Biochemist: The target is antibiotic biosynthesis monooxygenase from Rhodobacterales: MEKYIVYSVWFHEKGLRPAEEMRDGMLKNVKPNSPAEDVIWWKMDDNHHQSITIYSSEDAAKKHRAELEQFRKNSSNEYSIKMIDETMGPVVAQLSEL

The starting nanobody, numbered sequentially along its chain, is: QVKLEESGGGLVQAGGSLRLSCAASERTLSSYAMAWFRQAPGAEREFVAVINSSGDSTYYADSVKGRFTISRDNAKVTVYLQMNNLKREDTAVYFCAVQDLGTISIFEDRYAYWGQGTQVTVSS

Here is the predicted structure of the unmutated complex.
């Protein structure tokens, strides 16, 4: 199966926290439960970060997104950070795999 | 080929309500995200609201949050915009748009198919 990449843009109502706090959040809340091969966040501006997530397959990406959407329903009053853009597709080439 | 047709626009007094509808010609729209944009006279087109393909994730522009509600009925292949407590600054042509991926975006260039627009005019 081809690897699959998901790109997204996230809005932070109260602004991005310091990088150390964002890394701690990733370690605490993302790493333990994520099926992703990797997740990379970078700063767009003071209120937005961008993300790529690499999955082993399209099915893995779609299953994980469905789980995240279900979690958001169950936590309806917890949103200080909101996804405002998402696109995705199969990985065509990855330099480290060549 | 997807064709979109908006309806429900018109003239309404400030404080009033309207419900816009956007019907699609293709019954497979259950896989698409659907959004509303608007354009006031002399202004750039701006994002209003978006709903993902399943209908359980939404996002709103700050200027309409709490007053507008986006929803969808995939069986009827239709998206709705309930507009309450309308203000004069809500006067615009409202466009519906769809994106193939089923995911949300506030950026108009993600959207492949657009309706022709429906006029909403809010009077005093």
């Amino acid at each position: 199966m081809e690897k699959y990449i998901v790109y997204s843009v996230w809005f932070h109502e109260k602004g991005l926290r310091p990088a150390e706090e964002m890394r701690d959040g990733m370690l605490k809340n993302v790493k333990p439960n994520s099926p992703a091969e990797d997740v990379i966040w970078w700063k767009m501006d003071d209120n937005h970060h961008q993300s790529i997530t690499i999955y082993s397959s399209e099915d893995a990406a779609k299953k994980h997104r469905a789980e995240l959407e279900q979690f958001r329903k169950n936590s309806s009053n917890e949103y200080s950070i909101k996804m405002i853009d998402e696109t995705m597709g199969p990985v065509v080439a990855q330099l480290s795999e060549l | 080929q997807v064709k979109l047709e908006e309806s429900g626009g018109g003239l309404v007094q400030a404080g009033g309500s309207l419900r816009l509808s956007c019907a699609a010609s293709e019954r497979t729209l259950s896989s698409y995200a659907m959004a509303w944009f608007r354009q006031a006279p002399g202004a750039e087109r701006e994002f209003v609201a978006v709903i993902n393909s399943s209908g359980d994730s939404t996002y709103y522009a700050d200027s309409v949050k709490g007053r507008f509600t986006i929803s969808r009925d995939n069986a009827k292949v239709t998206v709705y915009l309930q507009m309450n407590n309308l203000k004069r600054e809500d006067t615009a042509v409202y466009f519906c748009a769809v994106q193939d991926l089923g995911t949300i975006s506030i950026f108009e260039d993600r959207y492949a198919y657009w309706g022709q627009g429906t006029q909403v005019t809010v009077s005093s």

Structural biologist: All the structures and effects we discuss are computed predictions, plausible but unconfirmed by measurement.

Biochemist: With arginine in place of both Gln99 and Asp100, is binding tightened or loosened?

Structural biologist: Loosened, the prediction suggests. In the binder's CDR3 loop, Gln99 only grazes target Glu86, and Asp100 has no steady partner. The variant has no reliable pose, and those sparse contacts don't explain why.

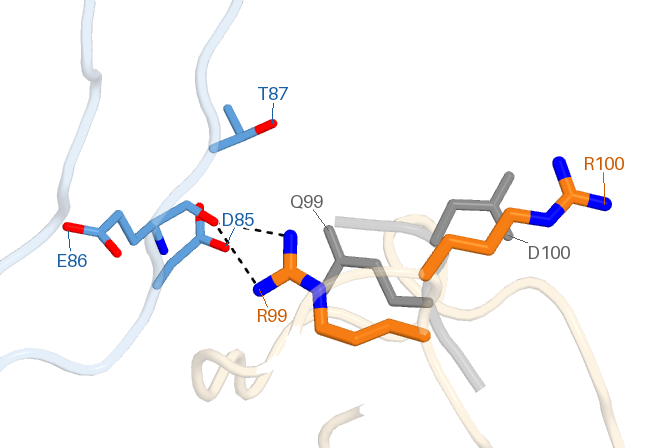
Arginine in place of Gln99 and Asp100, with old side chains gray, new ones orange, and target Asp85, Glu86 and Thr87 blue. Only one of the repeated predictions is pictured each time, with dashes for its possible hydrogen bonds; a bond that most other predictions lack is treated as absent in the text.

Biochemist: What do aspartate in place of Ser57 and methionine in place of Leu101 do to affinity?

Structural biologist: Nothing meaningful; predicted affinity holds steady. In CDR2, previously unengaged position 57 gains a salt bridge to target Lys82. Methionine, like leucine, only brushes target Glu86, Thr87 and Met88. Binder Ile104 stops packing against target Met83, perhaps offsetting the bridge.

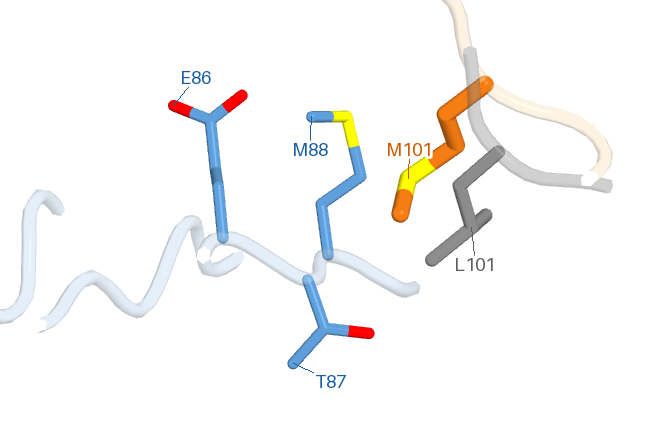
Methionine in place of Leu101, near target Glu86, Thr87 and Met88.

Biochemist: What are phenylalanine in place of Tyr59 and arginine in place of Ser105 likely to do?

Structural biologist: Greatly diminish predicted binding, with no dependable pose. Tyr59 in CDR2 rests against target Lys82 and Ile84, while Ser105 in CDR3 hydrogen-bonds to target Asp85. Both hydroxyls go, and arginine may be too bulky despite its complementary charge.

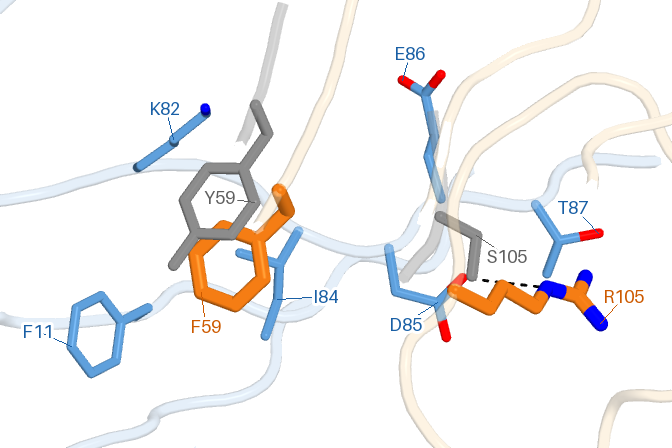
Phenylalanine in place of Tyr59 and arginine in place of Ser105, near target Lys82, Ile84 and Asp85.

Biochemist: With histidine in place of Tyr59 and lysine in place of Arg110, is binding tighter or looser?

Structural biologist: Much looser, as modelled, and the pose is uncertain. Arg110 in CDR3 forms a salt bridge with target Asp85 and lies against Thr87. Lysine keeps the charge but may miss that geometry, while histidine offers a smaller packing surface.

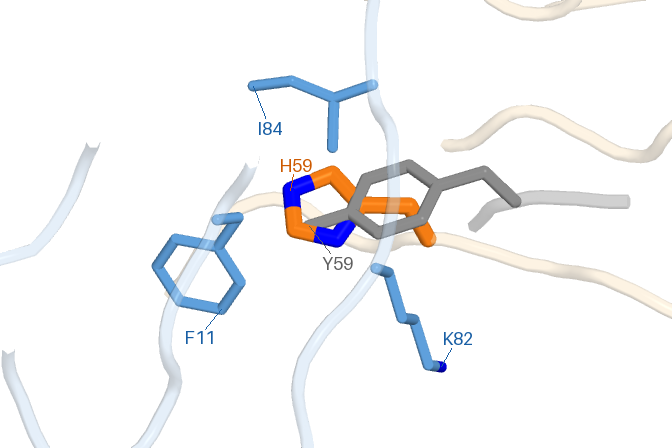
Histidine in place of Tyr59, near target Phe11, Lys82 and Ile84.

Biochemist: How do phenylalanine in place of Ser54 and serine in place of Thr103 affect affinity?

Structural biologist: They lower predicted affinity and leave the pose unsettled. Ser54 in CDR2 has no steady contact, but Thr103 in CDR3 sits against target Glu86. Losing its methyl group could matter, as could the added ring.

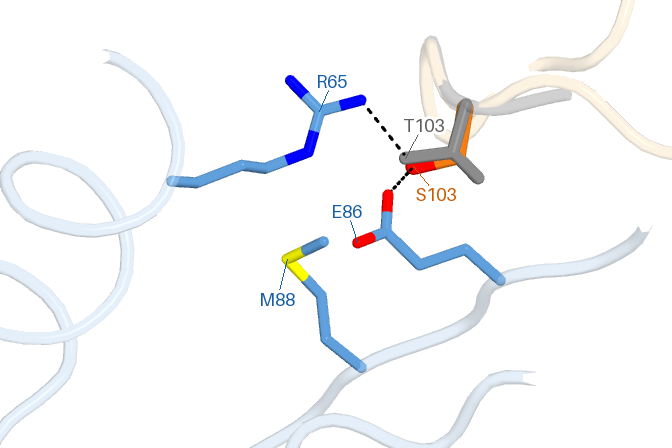
Serine in place of Thr103, near target Arg65, Glu86 and Met88.

Biochemist: What should I expect from glutamate in place of Asp56 and threonine in place of Leu101?

Structural biologist: Much weaker computed binding, without a trustworthy pose. Asp56 in CDR2 forms a salt bridge with target Lys73. Glutamate's extra length might misplace that charge, or threonine's branching might disturb CDR3.

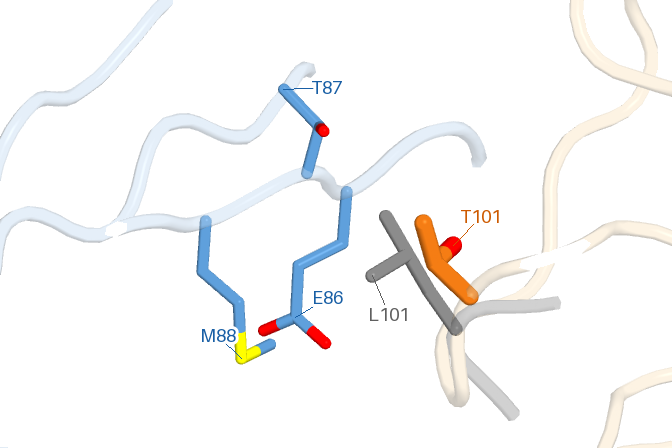
Threonine in place of Leu101, overlaid on the earlier pose near target Glu86, Thr87 and Met88.

Biochemist: Do glutamine in place of Asp56 and arginine in place of Thr103 tighten or loosen binding?

Structural biologist: They're predicted to loosen it sharply. Glutamine removes the charge facing target Lys73, and arginine may crowd target Glu86, though no clear pose emerges to show this.

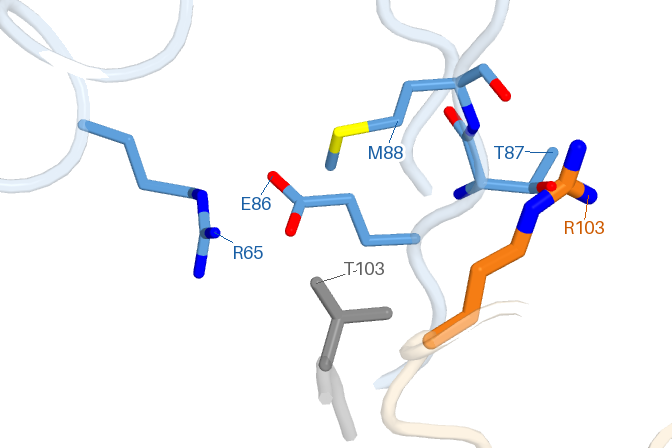
Arginine in place of Thr103, overlaid on the earlier pose near target Arg65 and Glu86.

Biochemist: What do threonine in place of Ser54 and isoleucine in place of Thr58 do to affinity?

Structural biologist: Lower it greatly in the prediction, leaving no convincing pose. Of these CDR2 residues, only Thr58 even skims the target, at Lys82, so the contacts don't account for the drop.

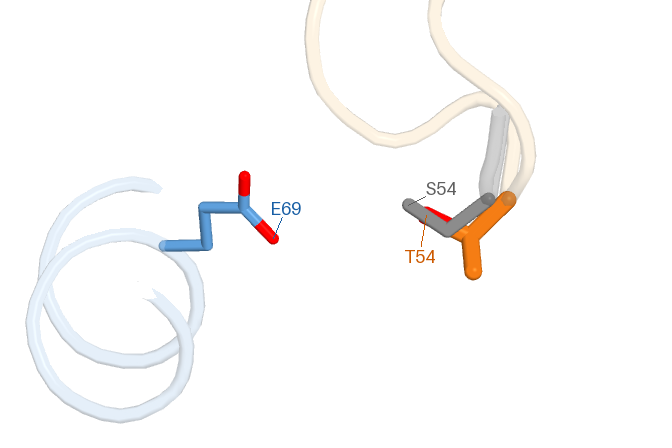
Threonine in place of Ser54, overlaid on the earlier pose near target Glu69.

Biochemist: What are arginine in place of Gln99 and tyrosine in place of Phe107 likely to do?

Structural biologist: Greatly enhance predicted binding, making this the running best. Arg99 hydrogen-bonds to the backbone of target Glu86, a residue glutamine hardly reaches. Tyr107 in CDR3 packs against target Asp85, as phenylalanine does. A long, positive side chain plausibly suits this acidic strand, but neither substitution is tested alone. The earlier loss with Arg99 may therefore reflect its companion, Arg100.

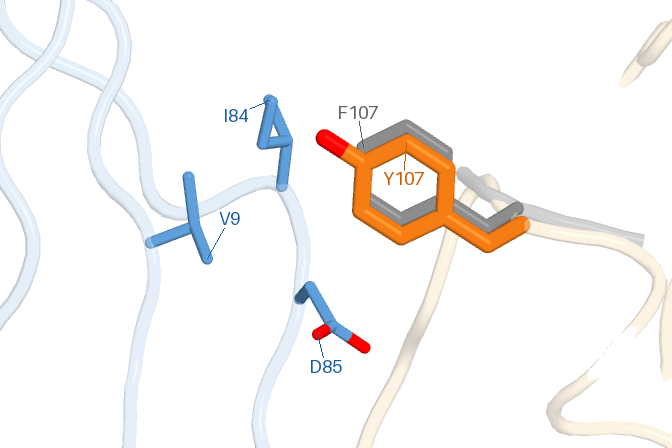
Tyrosine in place of Phe107, near target Val9, Ile84 and Asp85.

Biochemist: On that background, do asparagine in place of Thr103 and serine in place of Arg110 tighten or loosen binding?

Structural biologist: Loosen it greatly, as modelled, with the pose in doubt. In the running best, Thr103 hydrogen-bonds to target Glu86, and Arg110 pairs with target Asp85. Serine cannot supply that salt bridge, and asparagine may misalign the hydrogen bond.

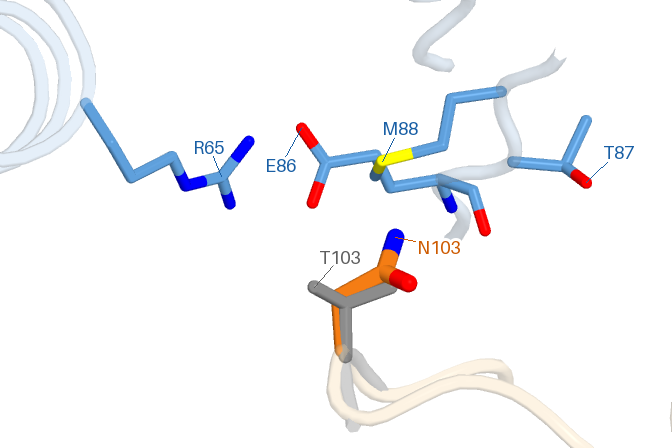
Asparagine in place of Thr103, overlaid on the earlier pose near target Arg65 and Glu86.

Biochemist: How do lysine in place of Arg99 and threonine in place of Ser105 affect affinity?

Structural biologist: Computed affinity falls steeply. Both keep their hydrogen bonds, to target Glu86 and Asp85 respectively, and some packing is gained elsewhere. Binder Ile104 loses its backbone hydrogen bond to target Glu86, but the contacts don't readily explain so large a fall.

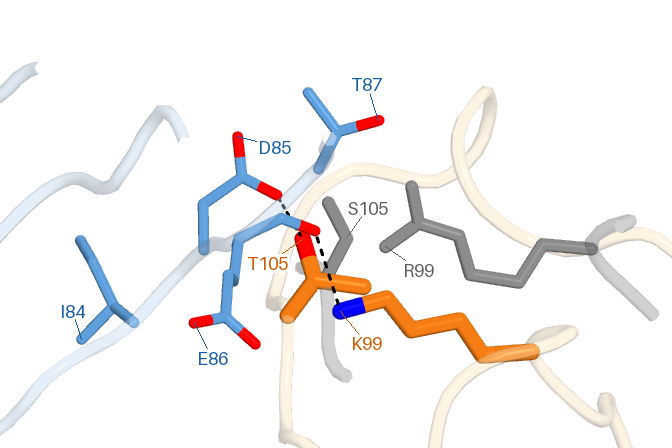
Lysine in place of Arg99 and threonine in place of Ser105, near target Asp85 and Glu86.

Biochemist: What's likely with phenylalanine in place of Asp56 and asparagine in place of Ser105?

Structural biologist: Far weaker predicted binding, and no settled pose. Asp56 only grazes target Lys73 in the running best, whereas Ser105 bonds to target Asp85. Asparagine may fit poorly there, though phenylalanine could also contribute.

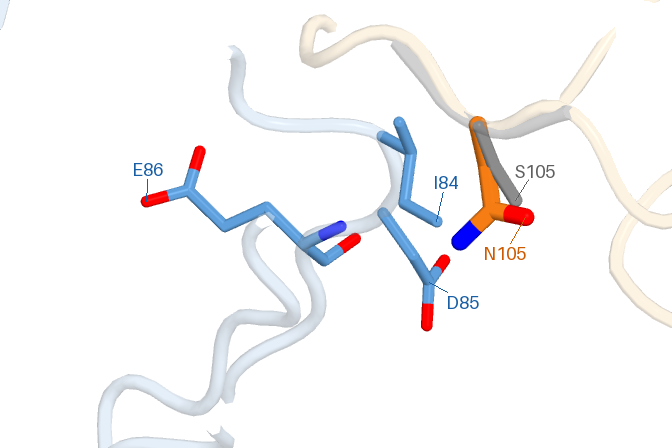
Asparagine in place of Ser105, overlaid on the earlier pose near target Ile84, Asp85 and Glu86.

Biochemist: With serine in place of Asp56 and tryptophan in place of Tyr59, is binding tightened or loosened?

Structural biologist: Loosened, by the look of the prediction. Position 56 still brushes target Lys73, and tryptophan adds target Phe11 to tyrosine's partners. Other contacts form too, but binder Ile104 loses its backbone bond to target Glu86. The larger ring may shift the fit unfavorably.

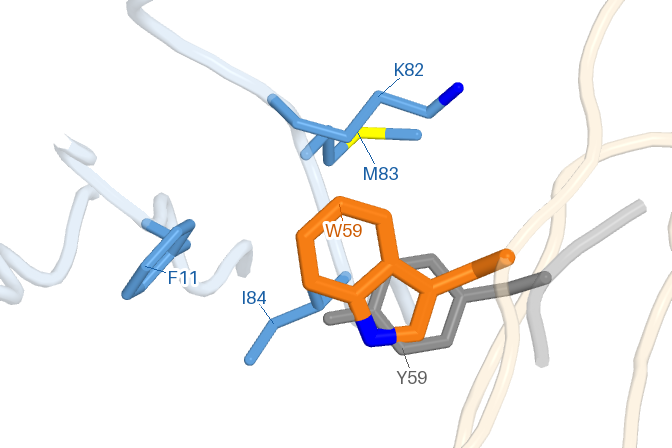
Tryptophan in place of Tyr59, near target Phe11, Lys82 and Ile84.

Biochemist: What do histidine in place of Thr103 and phenylalanine in place of Ile106 do to affinity?

Structural biologist: Greatly lower it, as computed, leaving the pose unresolved. Ile106 in CDR3 packs against target Ile84, and their backbones hydrogen-bond. Rings here and at 103, beside target Glu86, might push the loop off the strand.

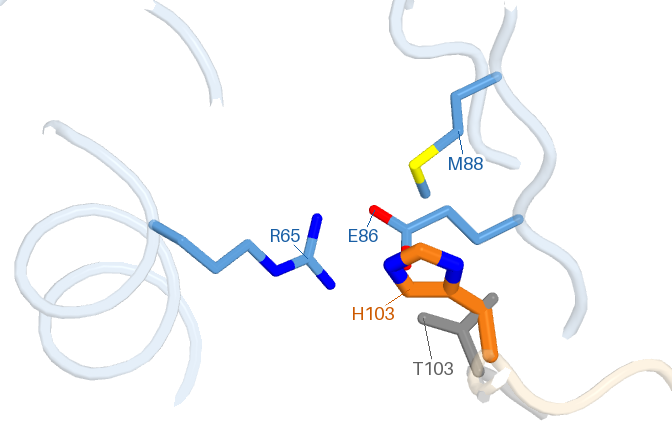
Histidine in place of Thr103, overlaid on the earlier pose near target Arg65, Glu86 and Met88.

Biochemist: What are tyrosine in place of Ser105 and threonine in place of Ile106 likely to do?

Structural biologist: Severely diminish predicted binding, with no reliable placement. Tyrosine may be too large beside target Asp85, and threonine offers target Ile84 less hydrophobic surface.

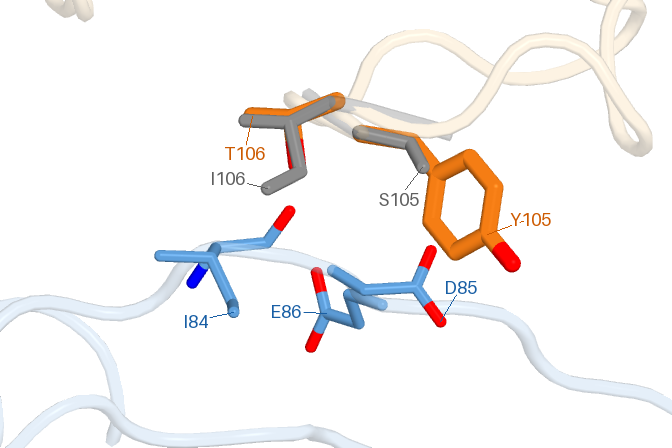
Tyrosine in place of Ser105 and threonine in place of Ile106, overlaid on the earlier pose near target Ile84 and Asp85.

Biochemist: On the present running best, do aspartate in place of Ser57 and methionine in place of Leu101 tighten or loosen binding?

Structural biologist: Tighten it, in the prediction, so both carry forward. Asp57 again gains the salt bridge to target Lys82. Flexible Met101 now packs against target Glu86 as well as leucine's partner, Thr87. Binder Thr103 and Arg110 gain packing, while Ile104 loses its packing against target Met83 and its backbone bond to Glu86, so that bond seems dispensable. Arg99 and Tyr107 may position the loops to benefit from this previously neutral pair.

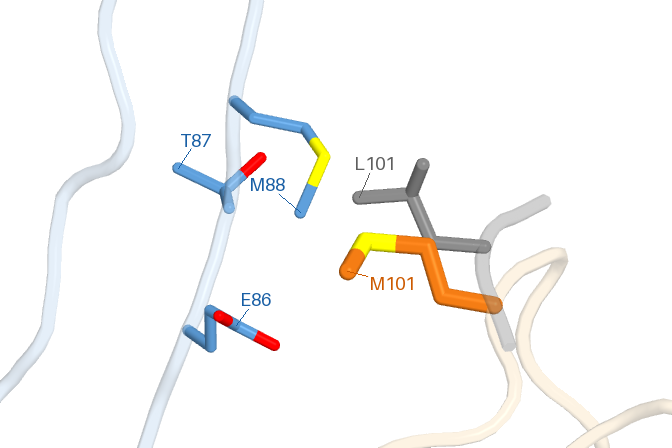
Methionine in place of Leu101, beside target Glu86, Thr87 and Met88.

Biochemist: How do glycine in place of Met101 and tyrosine in place of Ile106 affect affinity?

Structural biologist: Modelled affinity drops sharply, and the pose becomes doubtful. Glycine removes the side chain lying against target Glu86 and Thr87, while tyrosine may crowd target Ile84.

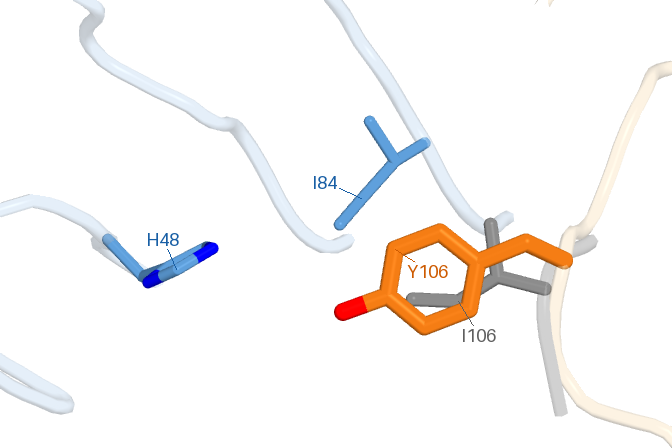
Tyrosine in place of Ile106, near target His48 and Ile84.

Biochemist: What's likely with lysine in place of Tyr59 and leucine in place of Ile104?

Structural biologist: Much weaker predicted binding, without a clear pose. Lysine gives up aromatic packing and may repel target Lys82. Ile104 only skims the target strand, though its branching could help shape CDR3.

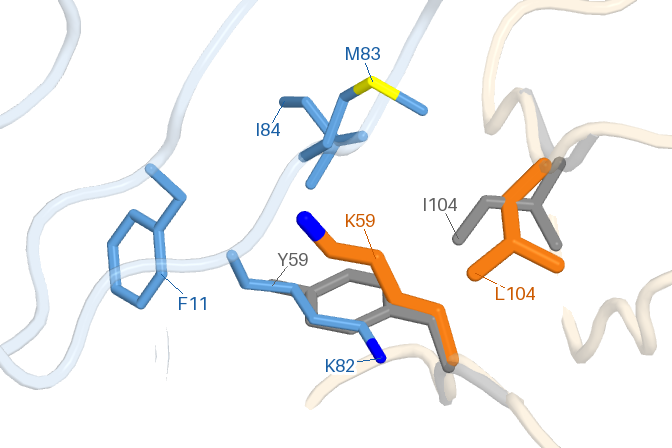
Lysine in place of Tyr59 and leucine in place of Ile104, overlaid on the earlier pose near target Lys82, Met83 and Ile84.

Biochemist: Which design is best overall?

Structural biologist: The one carrying Asp57, Arg99, Met101 and Tyr107, predicted to bind far better than the start: QVKLEESGGGLVQAGGSLRLSCAASERTLSSYAMAWFRQAPGAEREFVAVINSSGDDTYYADSVKGRFTISRDNAKVTVYLQMNNLKREDTAVYFCAVRDMGTISIYEDRYAYWGQGTQVTVSS

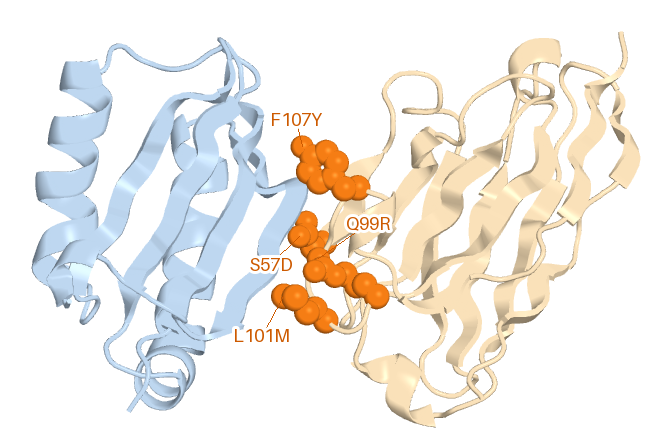
The final complex, with the target pale blue, the binder pale orange and substituted side chains as orange spheres.

Biochemist: What does this target want from a binder?

Structural biologist: The predictions favor gripping its strand from Lys82 to Thr87. From CDR2, that means acidic Asp57 and the Thr58 backbone meeting target Lys82, with Tyr59's ring against target Lys82 and Ile84. From CDR3, it means aliphatic Ile106 against target Ile84; small, hydrogen-bonding Ser105, aromatic Tyr107 and positive Arg110 around target Asp85; and long Arg99, flexible Met101 and hydroxyl-bearing Thr103 at target Glu86.

They disfavor enlarging Ser105, putting rings at 106, or replacing Tyr59, Thr103 or Arg110, even conservatively. Since the substitutions all come in pairs, each single-position preference remains an inference.